Shaping a nanobody against gluconolactonase

The target is gluconolactonase from Zymomonas mobilis. Its site consists mostly of loops, with one patch around Asp31, Gln33 and His305 and another that brings together Trp34, Tyr153, Leu246 and the acidic Glu36, Glu86 and Asp248.

Target sequence: NGSTIGKITKFSPRLDAILDVSTPIEVIASDIQWSEGPVWVKNGNFLLFSDPPANIMRKWTPDAGVSIFLKPSGHAEPIPAGQFREPGSNGMKVGPDGKIWVADSGTRAIMKVDPVTRQRSVVVDNYKGKRFNSPNDLFFSKSGAVYFTDPPYGLTNLDESDIKEMNYNGVFRLSPDGRLDLIEAGLSRPNGLALSPDETKLYVSNSDRASPNIWVYSLDSNGLPTSRTLLRNFRKEYFDQGLAGLPDGMNIDKQGNLFASAPGGIYIFAPDGECLGLISGNPGQPLSNCCFGEKGQTLFISASHNVVRVRTKTFG

Starting nanobody: QVQLQESGGGLVQPGSSLRLSCAASGFTFSSYWMHWVRQAPGKGPEWVSSISYSGSTTNYATSVKGRFSISRDNPSKTLYLQMNSLRPEDSAVYYCARESGYDRFEEGSYTFDYRGQGTQVTVSS

Here is the predicted structure of the unmutated complex.
């Protein structure tokens, strides 16, 4: 702690409006089994992040460092033998109700957690009577709808899990009135997602090394996809360059710049799709997800056994 | 150059204890998660245990949890595995390994860029 990792690479002078390439990538937490799903809780000024294989949700503040916020964060103990690769929580966001909404891989549900009492409750755990696989990440619209992804990463044997009830890995939209729509069923490994600030676009990552893509869905006025286009394929980065990671978590700043995990680190894309830069960990160190926090100019990044932060010029 | 050298193996009876050591050199030992991996004859490698940079977080395979204890001494660049209540199925060559990554997506397993030559543990009556 107090140390730095990695480097920032500039691909376009447009990156200069977003961050300085000499800005350190500062380590704020170490000794994490696997960091995921960071979320900044403004009311109280702290970071939460998931440790899915450890089944722990961890809290960080600058004064106290890392502590346990919830254990278990996901599936109740004891964990059924042989059923779960990752029994814990994963992606998290602060919802319109001020609670922490959680893509809970081990509980196989979207859950919410009261940040004061730490009580957990189920928001939704099935679609048309079939249990979700292991929800991974989520993102809110301004109206309070939540988009989330349901890959099999929490389940032993993935698509071949003995407890998997769906024959697909879905992307879902839950409206504020409780309507649940399956909006995409054809991705092999849907993972991270984000909305453009005007909510005309939904970005979705696919973590499959055979199709390591970030997709952009055009949305209609009801928040439902009408078409999709490829933002970027990462096969060259993964196979030819051997870079760590696959398309994973993402977040977006107020100008619509996308901060997206993929082989090599967190890529920064302008709203027009131009790739502006890359935040990398040490060689072999994946950066899985990110969130903006503090006063909006700190990007927190889950970096395998670490959590790191980068100061930005842009606001999240 | 990176070197890892295991020692402390031997032939013991069931229920015995052994302490394995791994001397590391040629890299900043305290900057890496370290692991023990074992391989029995005719089987693939089996992950046994891991330990964080500082030693504050440890993890164990279900087959050894409660019986084995991993530790490290960063000033001496040494990794340890205390093995208690040994069973015949613990017989294997034990390797210490330096973590290079983790494939969370498809394989769900740690990757290692270096390991030592191993030390043989044989548990028989």
């Amino acid at each position: 702690n107090g140390s730095t990792i990695g480097k920032i690479t500039k691909f376009s002078p447009r990156l200069d409006a977003i961050l300085d390439v000499s800005t350190p990538i500062e380590v704020i937490a170490s000794d994490i089994q696997w960091s995921e799903g960071p979320v900044w809780v403004k009311n109280g000024n702290f970071l939460l992040f998931s440790d899915p294989p450890a089944n722990i949700m961890r809290k960080w503040t600058p004064d106290a460092g890392v502590s346990i916020f919830l254990k278990p964060s996901g599936h109740a103990e004891p964990i059924p033998a042989g059923q779960f690769r990752e029994p814990g929580s994963n992606g998290m966001k602060v919802g319109p109700d001020g609670k922490i909404w959680v893509a809970d891989s081990g509980t196989r549900a979207i859950m919410k957690v009261d940040p004061v009492t730490r009580q957990r409750s189920v928001v939704v755990d099935n679609y048309k009577g079939k249990r979700f696989n292991s929800p991974n990440d989520l993102f809110f619209s301004k109206s309070g709808a939540v988009y989330f992804t349901d890959p099999p990463y929490g389940l032993t044997n993935l698509d071949e899990s003995d407890i998997k009830e769906m024959n697909y890995n879905g992307v879902f939209r839950l409206s504020p009135d409780g309507r649940l729509d399956l909006i995409e069923a054809g991705l092999s490994r849907p993972n991270g997602l984000a909305l453009s600030p005007d909510e005309t676009k939904l970005y979705v990552s696919n973590s499959d090394r055979a199709s390591p893509n970030i997709w952009v869905y055009s949305l209609d006025s009801n928040g439902l996809p009408t078409s999709r286009t490829l933002l970027r394929n990462f096969r060259k980065e993964y196979f030819d360059q051997g870079l760590a990671g696959l398309p994973d978590g993402m977040n977006i700043d107020k100008q619509g710049n996308l901060f997206a995990s993929a082989p090599g680190g967190i890529y920064i894309f302008a709203p027009d799709g131009e790739c502006l830069g890359l935040i990398s960990g040490n060689p072999g160190q994946p950066l899985s997800n990110c969130c903006f926090g503090e006063k909006g100019q700190t990007l927190f990044i889950s970096a395998s056994h670490n959590v790191v932060r980068v100061r930005t010029k842009t606001f999240g | 150059q990176v070197q890892l050298q295991e020692s402390g193996g031997g032939l013991v009876q069931p229920g015995s204890s052994l302490r394995l050591s791994c001397a590391a050199s040629g890299f900043t030992f305290s900057s890496y998660w370290m692991h023990w991996v074992r391989q029995a004859p005719g089987k693939g490698p089996e992950w046994v245990s891991s330990i964080s940079y500082s030693g504050s977080t440890t993890n164990y395979a279900t087959s050894v949890k409660g019986r084995f204890s991993i530790s490290r001494d960063n000033p001496s660049k040494t990794l340890y595995l205390q093995m208690n209540s040994l069973r015949p199925e613990d017989s294997a060559v034990y390797y210490c390994a330096r973590e290079s990554g983790y494939d969370r997506f498809e394989e769900g397993s740690y990757t290692f860029d270096y390991r030592g030559q191993g030390t043989q543990v044989t548990v028989s009556s």

Numbering runs sequentially along each chain, not by an antibody scheme. Nothing here is measured experimentally; all structures and binding effects are computational predictions.

We begin with p.Phe105Tyr, p.Glu107Ser, p.Ser109Asp and p.Thr111Tyr in the binder's CDR3 loop. Phe105 rests against target Tyr153, Leu246 and Asp248, Glu107 pairs with target Arg209, and the others make no lasting contact. What do you expect?

Predicted affinity is higher, and this becomes the working design. Tyr105 keeps the packing and hydrogen-bonds to Asp248, plausibly outweighing the salt bridge lost at 107, though no substitution is tested alone.

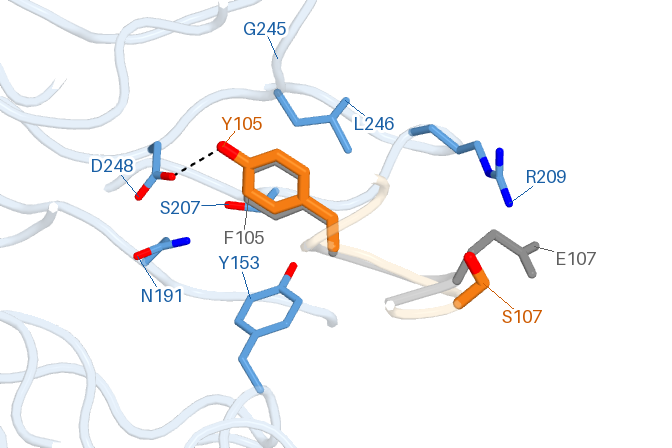
Binder p.Phe105Tyr and p.Glu107Ser with target Tyr153, Arg209 and Asp248; old side chains are gray, new ones orange and target residues blue. Only one of the repeated predictions is pictured each time, with dashes for its possible hydrogen bonds; the text goes by what most predictions agree on, which may be fewer bonds.

Now take p.Trp33His, p.Ser52Arg, p.Arg104Lys and p.Tyr110Thr. Trp33 covers the target's Asp31 patch, Ser52 hydrogen-bonds to Asp31, Arg104 forms salt bridges with target Glu36, Glu86 and Asp248, and Tyr110 grazes target Gln33. How does this fare?

It comes out far behind in the prediction. No reliable pose emerges, so we cannot divide the blame.

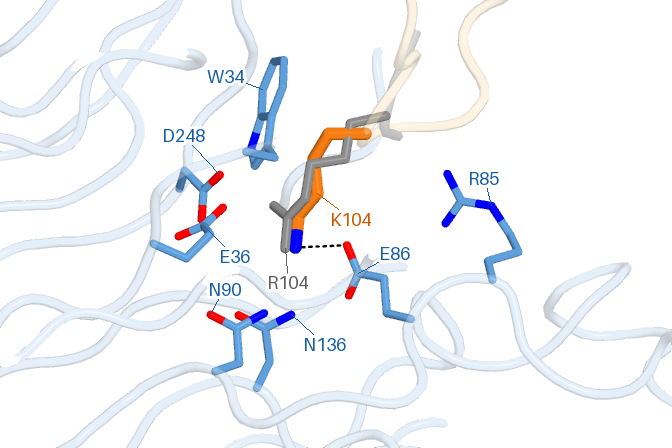
Binder p.Arg104Lys with target Glu36, Glu86 and Asp248.

Besides Arg104's salt bridges, binder Tyr102 leans on target Trp34, while Asn59 and Ser107 brush target Gln33 and Arg85. What follows from p.Asn59Ser, p.Tyr102Asn, p.Arg104Gln and p.Ser107Ile?

We get a much poorer predicted binder. The pose shifts, Gln104 has no steady partner, and Asn102 meets the target backbone at Tyr238, Gly242 and Leu243. Removing both charge and ring may unmoor CDR3.

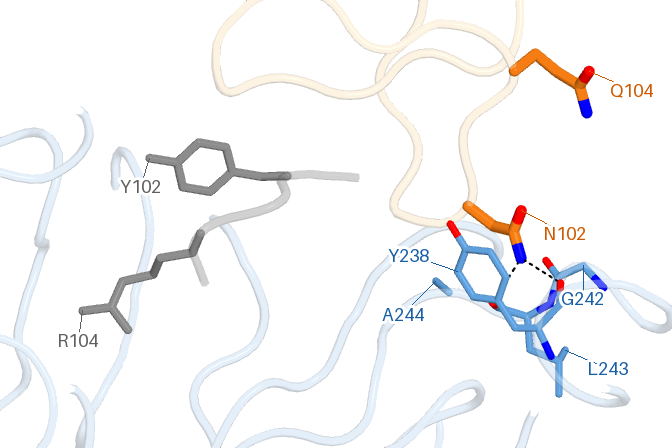
Binder p.Arg104Gln and p.Tyr102Asn, the old binder overlaid on the new pose, with target Tyr238, Gly242 and Leu243.

Consider p.Ser31Asn, p.Ser50Val, p.Thr57Ser, p.Thr62Tyr and p.Asp109Ser. Of these binder residues, only Thr57 in CDR2 has a steady contact, a hydrogen bond to the backbone of target Asp31. Which way does this go?

The set is computed to be favorable and is kept. Ser57 preserves the bond, while Val50 and framework Tyr62 lightly touch target Gln33 and Ile79. Binder Asn59 and Tyr110 gain hydrogen bonds to Gln33, so the benefit may be indirect.

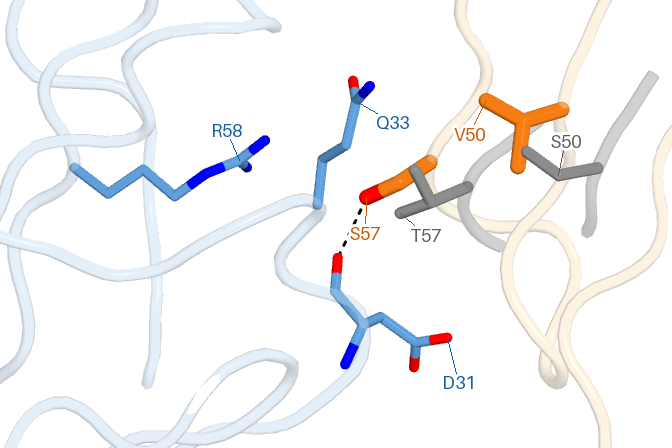
Binder p.Thr57Ser and p.Ser50Val with target Asp31, Gln33 and Arg58.

With Ser57 holding that backbone and Tyr62 skimming target Ile79, what do p.Ser57Asp and p.Tyr62Thr do?

Predicted affinity is far lower. Asp57 gains a salt bridge to target Arg58, but loses the backbone bond and sits near target Asp51. That loss and the like-charge repulsion seem likelier causes than Thr62, which just reaches target Ala81.

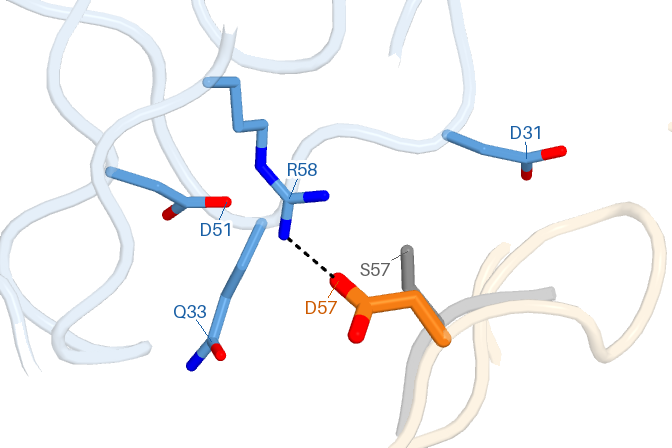
Binder p.Ser57Asp with target Asp31, Asp51 and Arg58.

Suppose we combine p.Ser57Thr, at the same backbone contact, with p.Arg104Trp, where arginine lies on target Trp34 amid the acids. What happens when a ring replaces the charge?

The prediction is essentially level, and the working design stands. Trp104 packs against target Trp34, Glu86 and Tyr153 and hydrogen-bonds to Glu86, while Thr57 adds a bond to target Arg58. These contacts may offset the lost salt bridges.

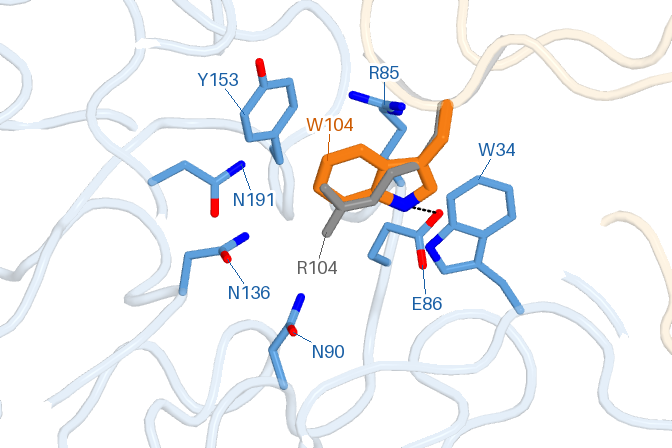
Binder p.Arg104Trp with target Trp34, Glu86 and Tyr153.

Binder Ser107 only grazes target Arg85. What if p.Ser107Glu alone restores the starting residue?

This design comes out behind in the prediction. Glu107 lies against target Asn157 without recovering its original salt bridge, and binder Arg104 loses its pairing with target Asp248. The added acid may disturb how the loop sits.

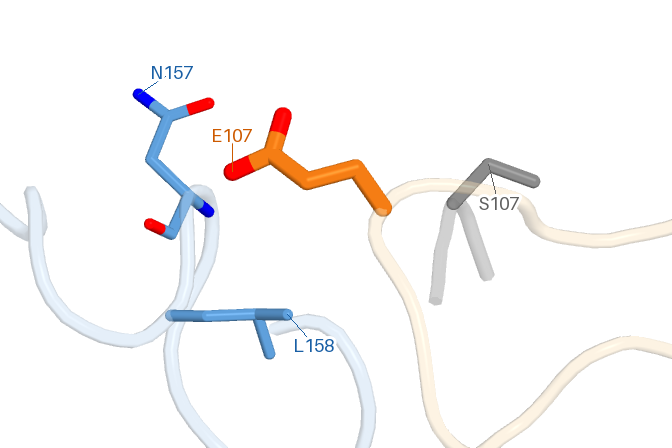
Binder p.Ser107Glu with target Asn157 and Leu158.

Next come p.Val50Ile and p.Tyr62Thr, at positions in faint contact with target Gln33 and Ile79. What is your guess?

The result is a better predicted binder, and we keep both. Ile50 now packs against Gln33, perhaps because its extra carbon fills a gap, while Thr62 skims target Ile79 and Ala81. Finding Thr62 here also strengthens the earlier case against Asp57.

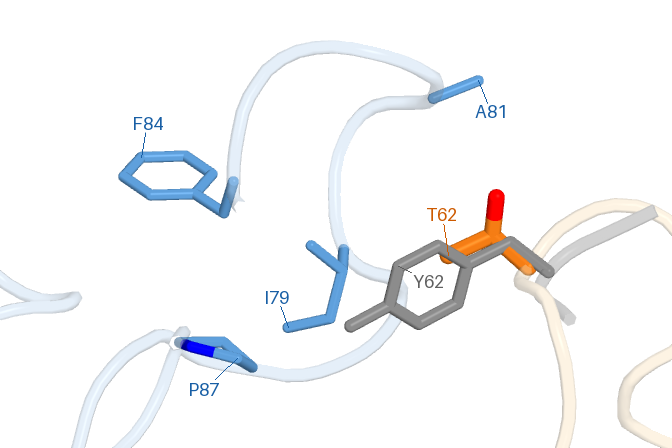
Binder p.Tyr62Thr with target Ile79 and Ala81.

Return to binder Ser107, at the fringe of target Arg85. What does removing its hydroxyl with p.Ser107Ala do?

It is computed to be unfavorable. Alanine brushes Arg85 just as serine does, so the contacts offer no explanation.

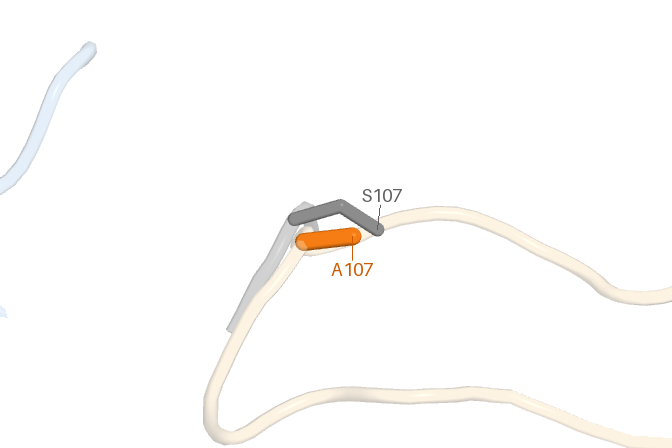
Binder p.Ser107Ala, with no target residue near enough to draw.

Binder Tyr53 hydrogen-bonds through its backbone to target Asp31, and Ser109 has no regular partner. How about p.Tyr53Arg with p.Ser109Thr?

Predicted affinity is slightly higher, and both join the working design. The contacts are unchanged. A positive charge near Asp31 might help, but no salt bridge appears.

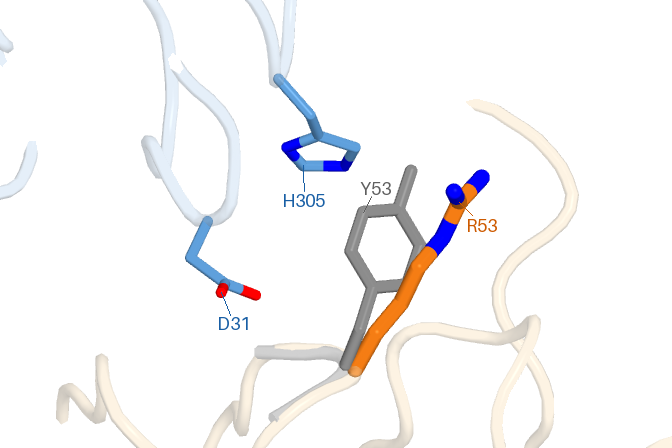
Binder p.Tyr53Arg with target Asp31 and His305.

Take p.Ser57Thr with p.Ala61Glu. Ser57 bonds to the backbone of target Asp31, and framework Ala61 makes no lasting contact. Where does this pair land?

Predicted affinity hardly moves, and neither is kept. Threonine's hydroxyl supplies the same bond and Glu61 finds no partner, which probably explains the tie.

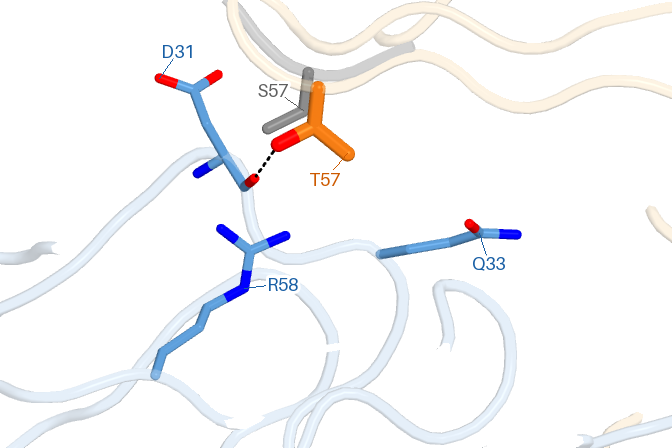
Binder p.Ser57Thr with target Asp31, Gln33 and Arg58.

Now p.Arg53Tyr and p.Thr109Ser undo the recently adopted pair, while p.Arg104Lys alters the residue bridging target Glu36, Glu86 and Asp248. How does one positive side chain compare with another?

The design is a poorer predicted binder. Contacts at 53 and 109 do not change, but Lys104 loses Glu86 while keeping the other acids. Arginine's broad guanidinium group probably spans them better, although the reversions may contribute.

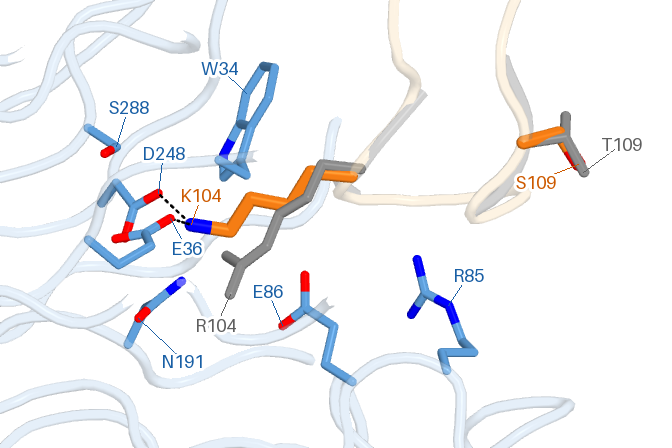
Binder p.Arg104Lys and p.Thr109Ser with target Glu36, Glu86 and Asp248.

What about p.Ser57Thr, p.Gly101Ala and p.Thr109Ser, where only Ser57 steadily touches the target, at Asp31?

Predicted affinity is lower, for no reason evident in the contacts, since Thr57 keeps the bond. Given the earlier ties with threonine, one possibility is that CDR3 needs glycine's flexibility at 101, but position 109 changes too.

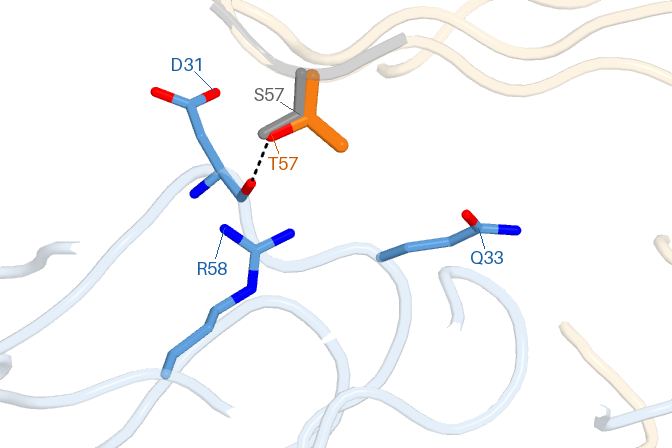
Binder p.Ser57Thr beside target Asp31, Gln33 and Arg58.

Binder Glu99, at the start of CDR3, hydrogen-bonds to target His305. What does p.Glu99Ser bring?

The substitution is computed to be unfavorable. Ser99 makes no steady contact, presumably being too short to reach, and binder Ile50 loses its packing against target Gln33.

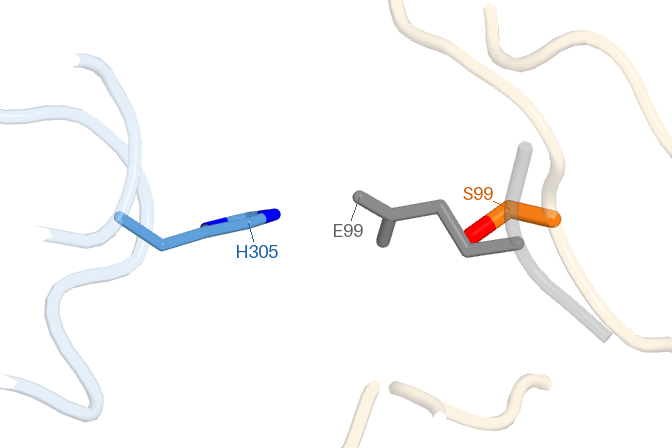
Binder p.Glu99Ser with target His305.

Consider p.Arg53Tyr with p.Tyr105Val. Arg53's backbone bonds to target Asp31, while Tyr105 nestles among target Tyr153, Ser207, Gly245 and Leu246 and bonds to Asp248. What do you predict?

This pair comes out far behind in the prediction. Tyr53 keeps the backbone bond, but Val105 no longer reaches Gly245 or Asp248, and binder Arg104 also loses Asp248. The missing ring and hydroxyl are the likelier cause.

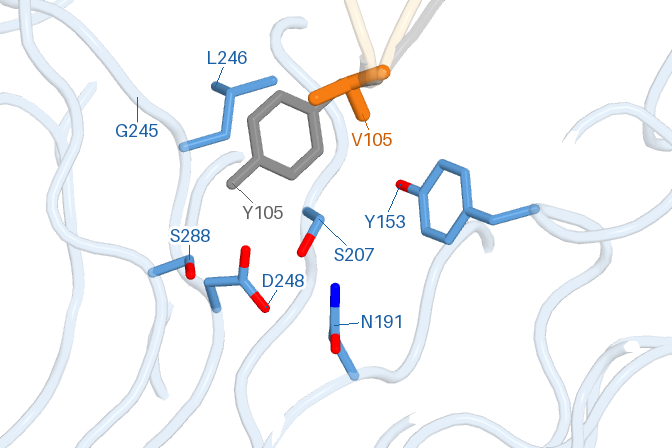
Binder p.Tyr105Val with target Tyr153, Leu246 and Asp248.

The best design is therefore the working design, a far better predicted binder than the start. It carries p.Ser31Asn, p.Ser50Ile, p.Tyr53Arg, p.Thr57Ser, p.Phe105Tyr, p.Glu107Ser, p.Ser109Thr and p.Thr111Tyr.

Final sequence: QVQLQESGGGLVQPGSSLRLSCAASGFTFSNYWMHWVRQAPGKGPEWVSIISRSGSSTNYATSVKGRFSISRDNPSKTLYLQMNSLRPEDSAVYYCARESGYDRYESGTYYFDYRGQGTQVTVSS

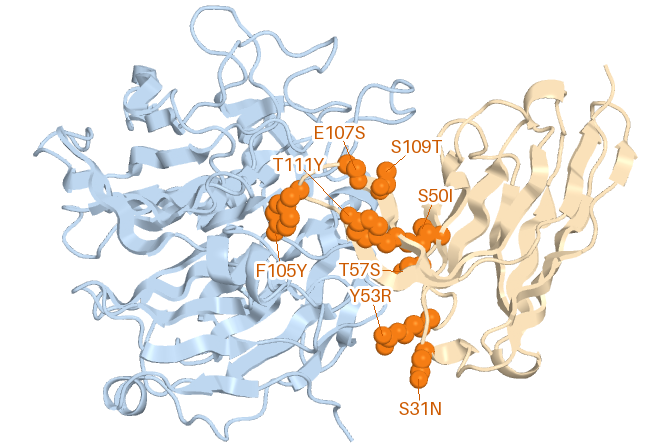
The final complex, with the target pale blue, the binder pale orange and side chains that differ from the start as orange spheres.

So what does this target want? In the binder's CDR3, the predictions favor tyrosine at 105, to pack and bond to target Asp248, and a large side chain at 104: arginine spans the target's acids, though tryptophan ties when paired with Thr57. They also favor glutamate at 99 for target His305, and serine over alanine or glutamate at 107.

Around target Asp31 and Gln33, the favored binder offers the ring of Trp33, a hydrophobic Ile50, small hydroxyl side chains at 52, 54 and 57, and hydrogen bonds from Asn59 and Tyr110. Although the evidence comes from combined substitutions, the predictions argue against aspartate at 57, lysine or glutamine at 104, and trading the ring at 105 for valine.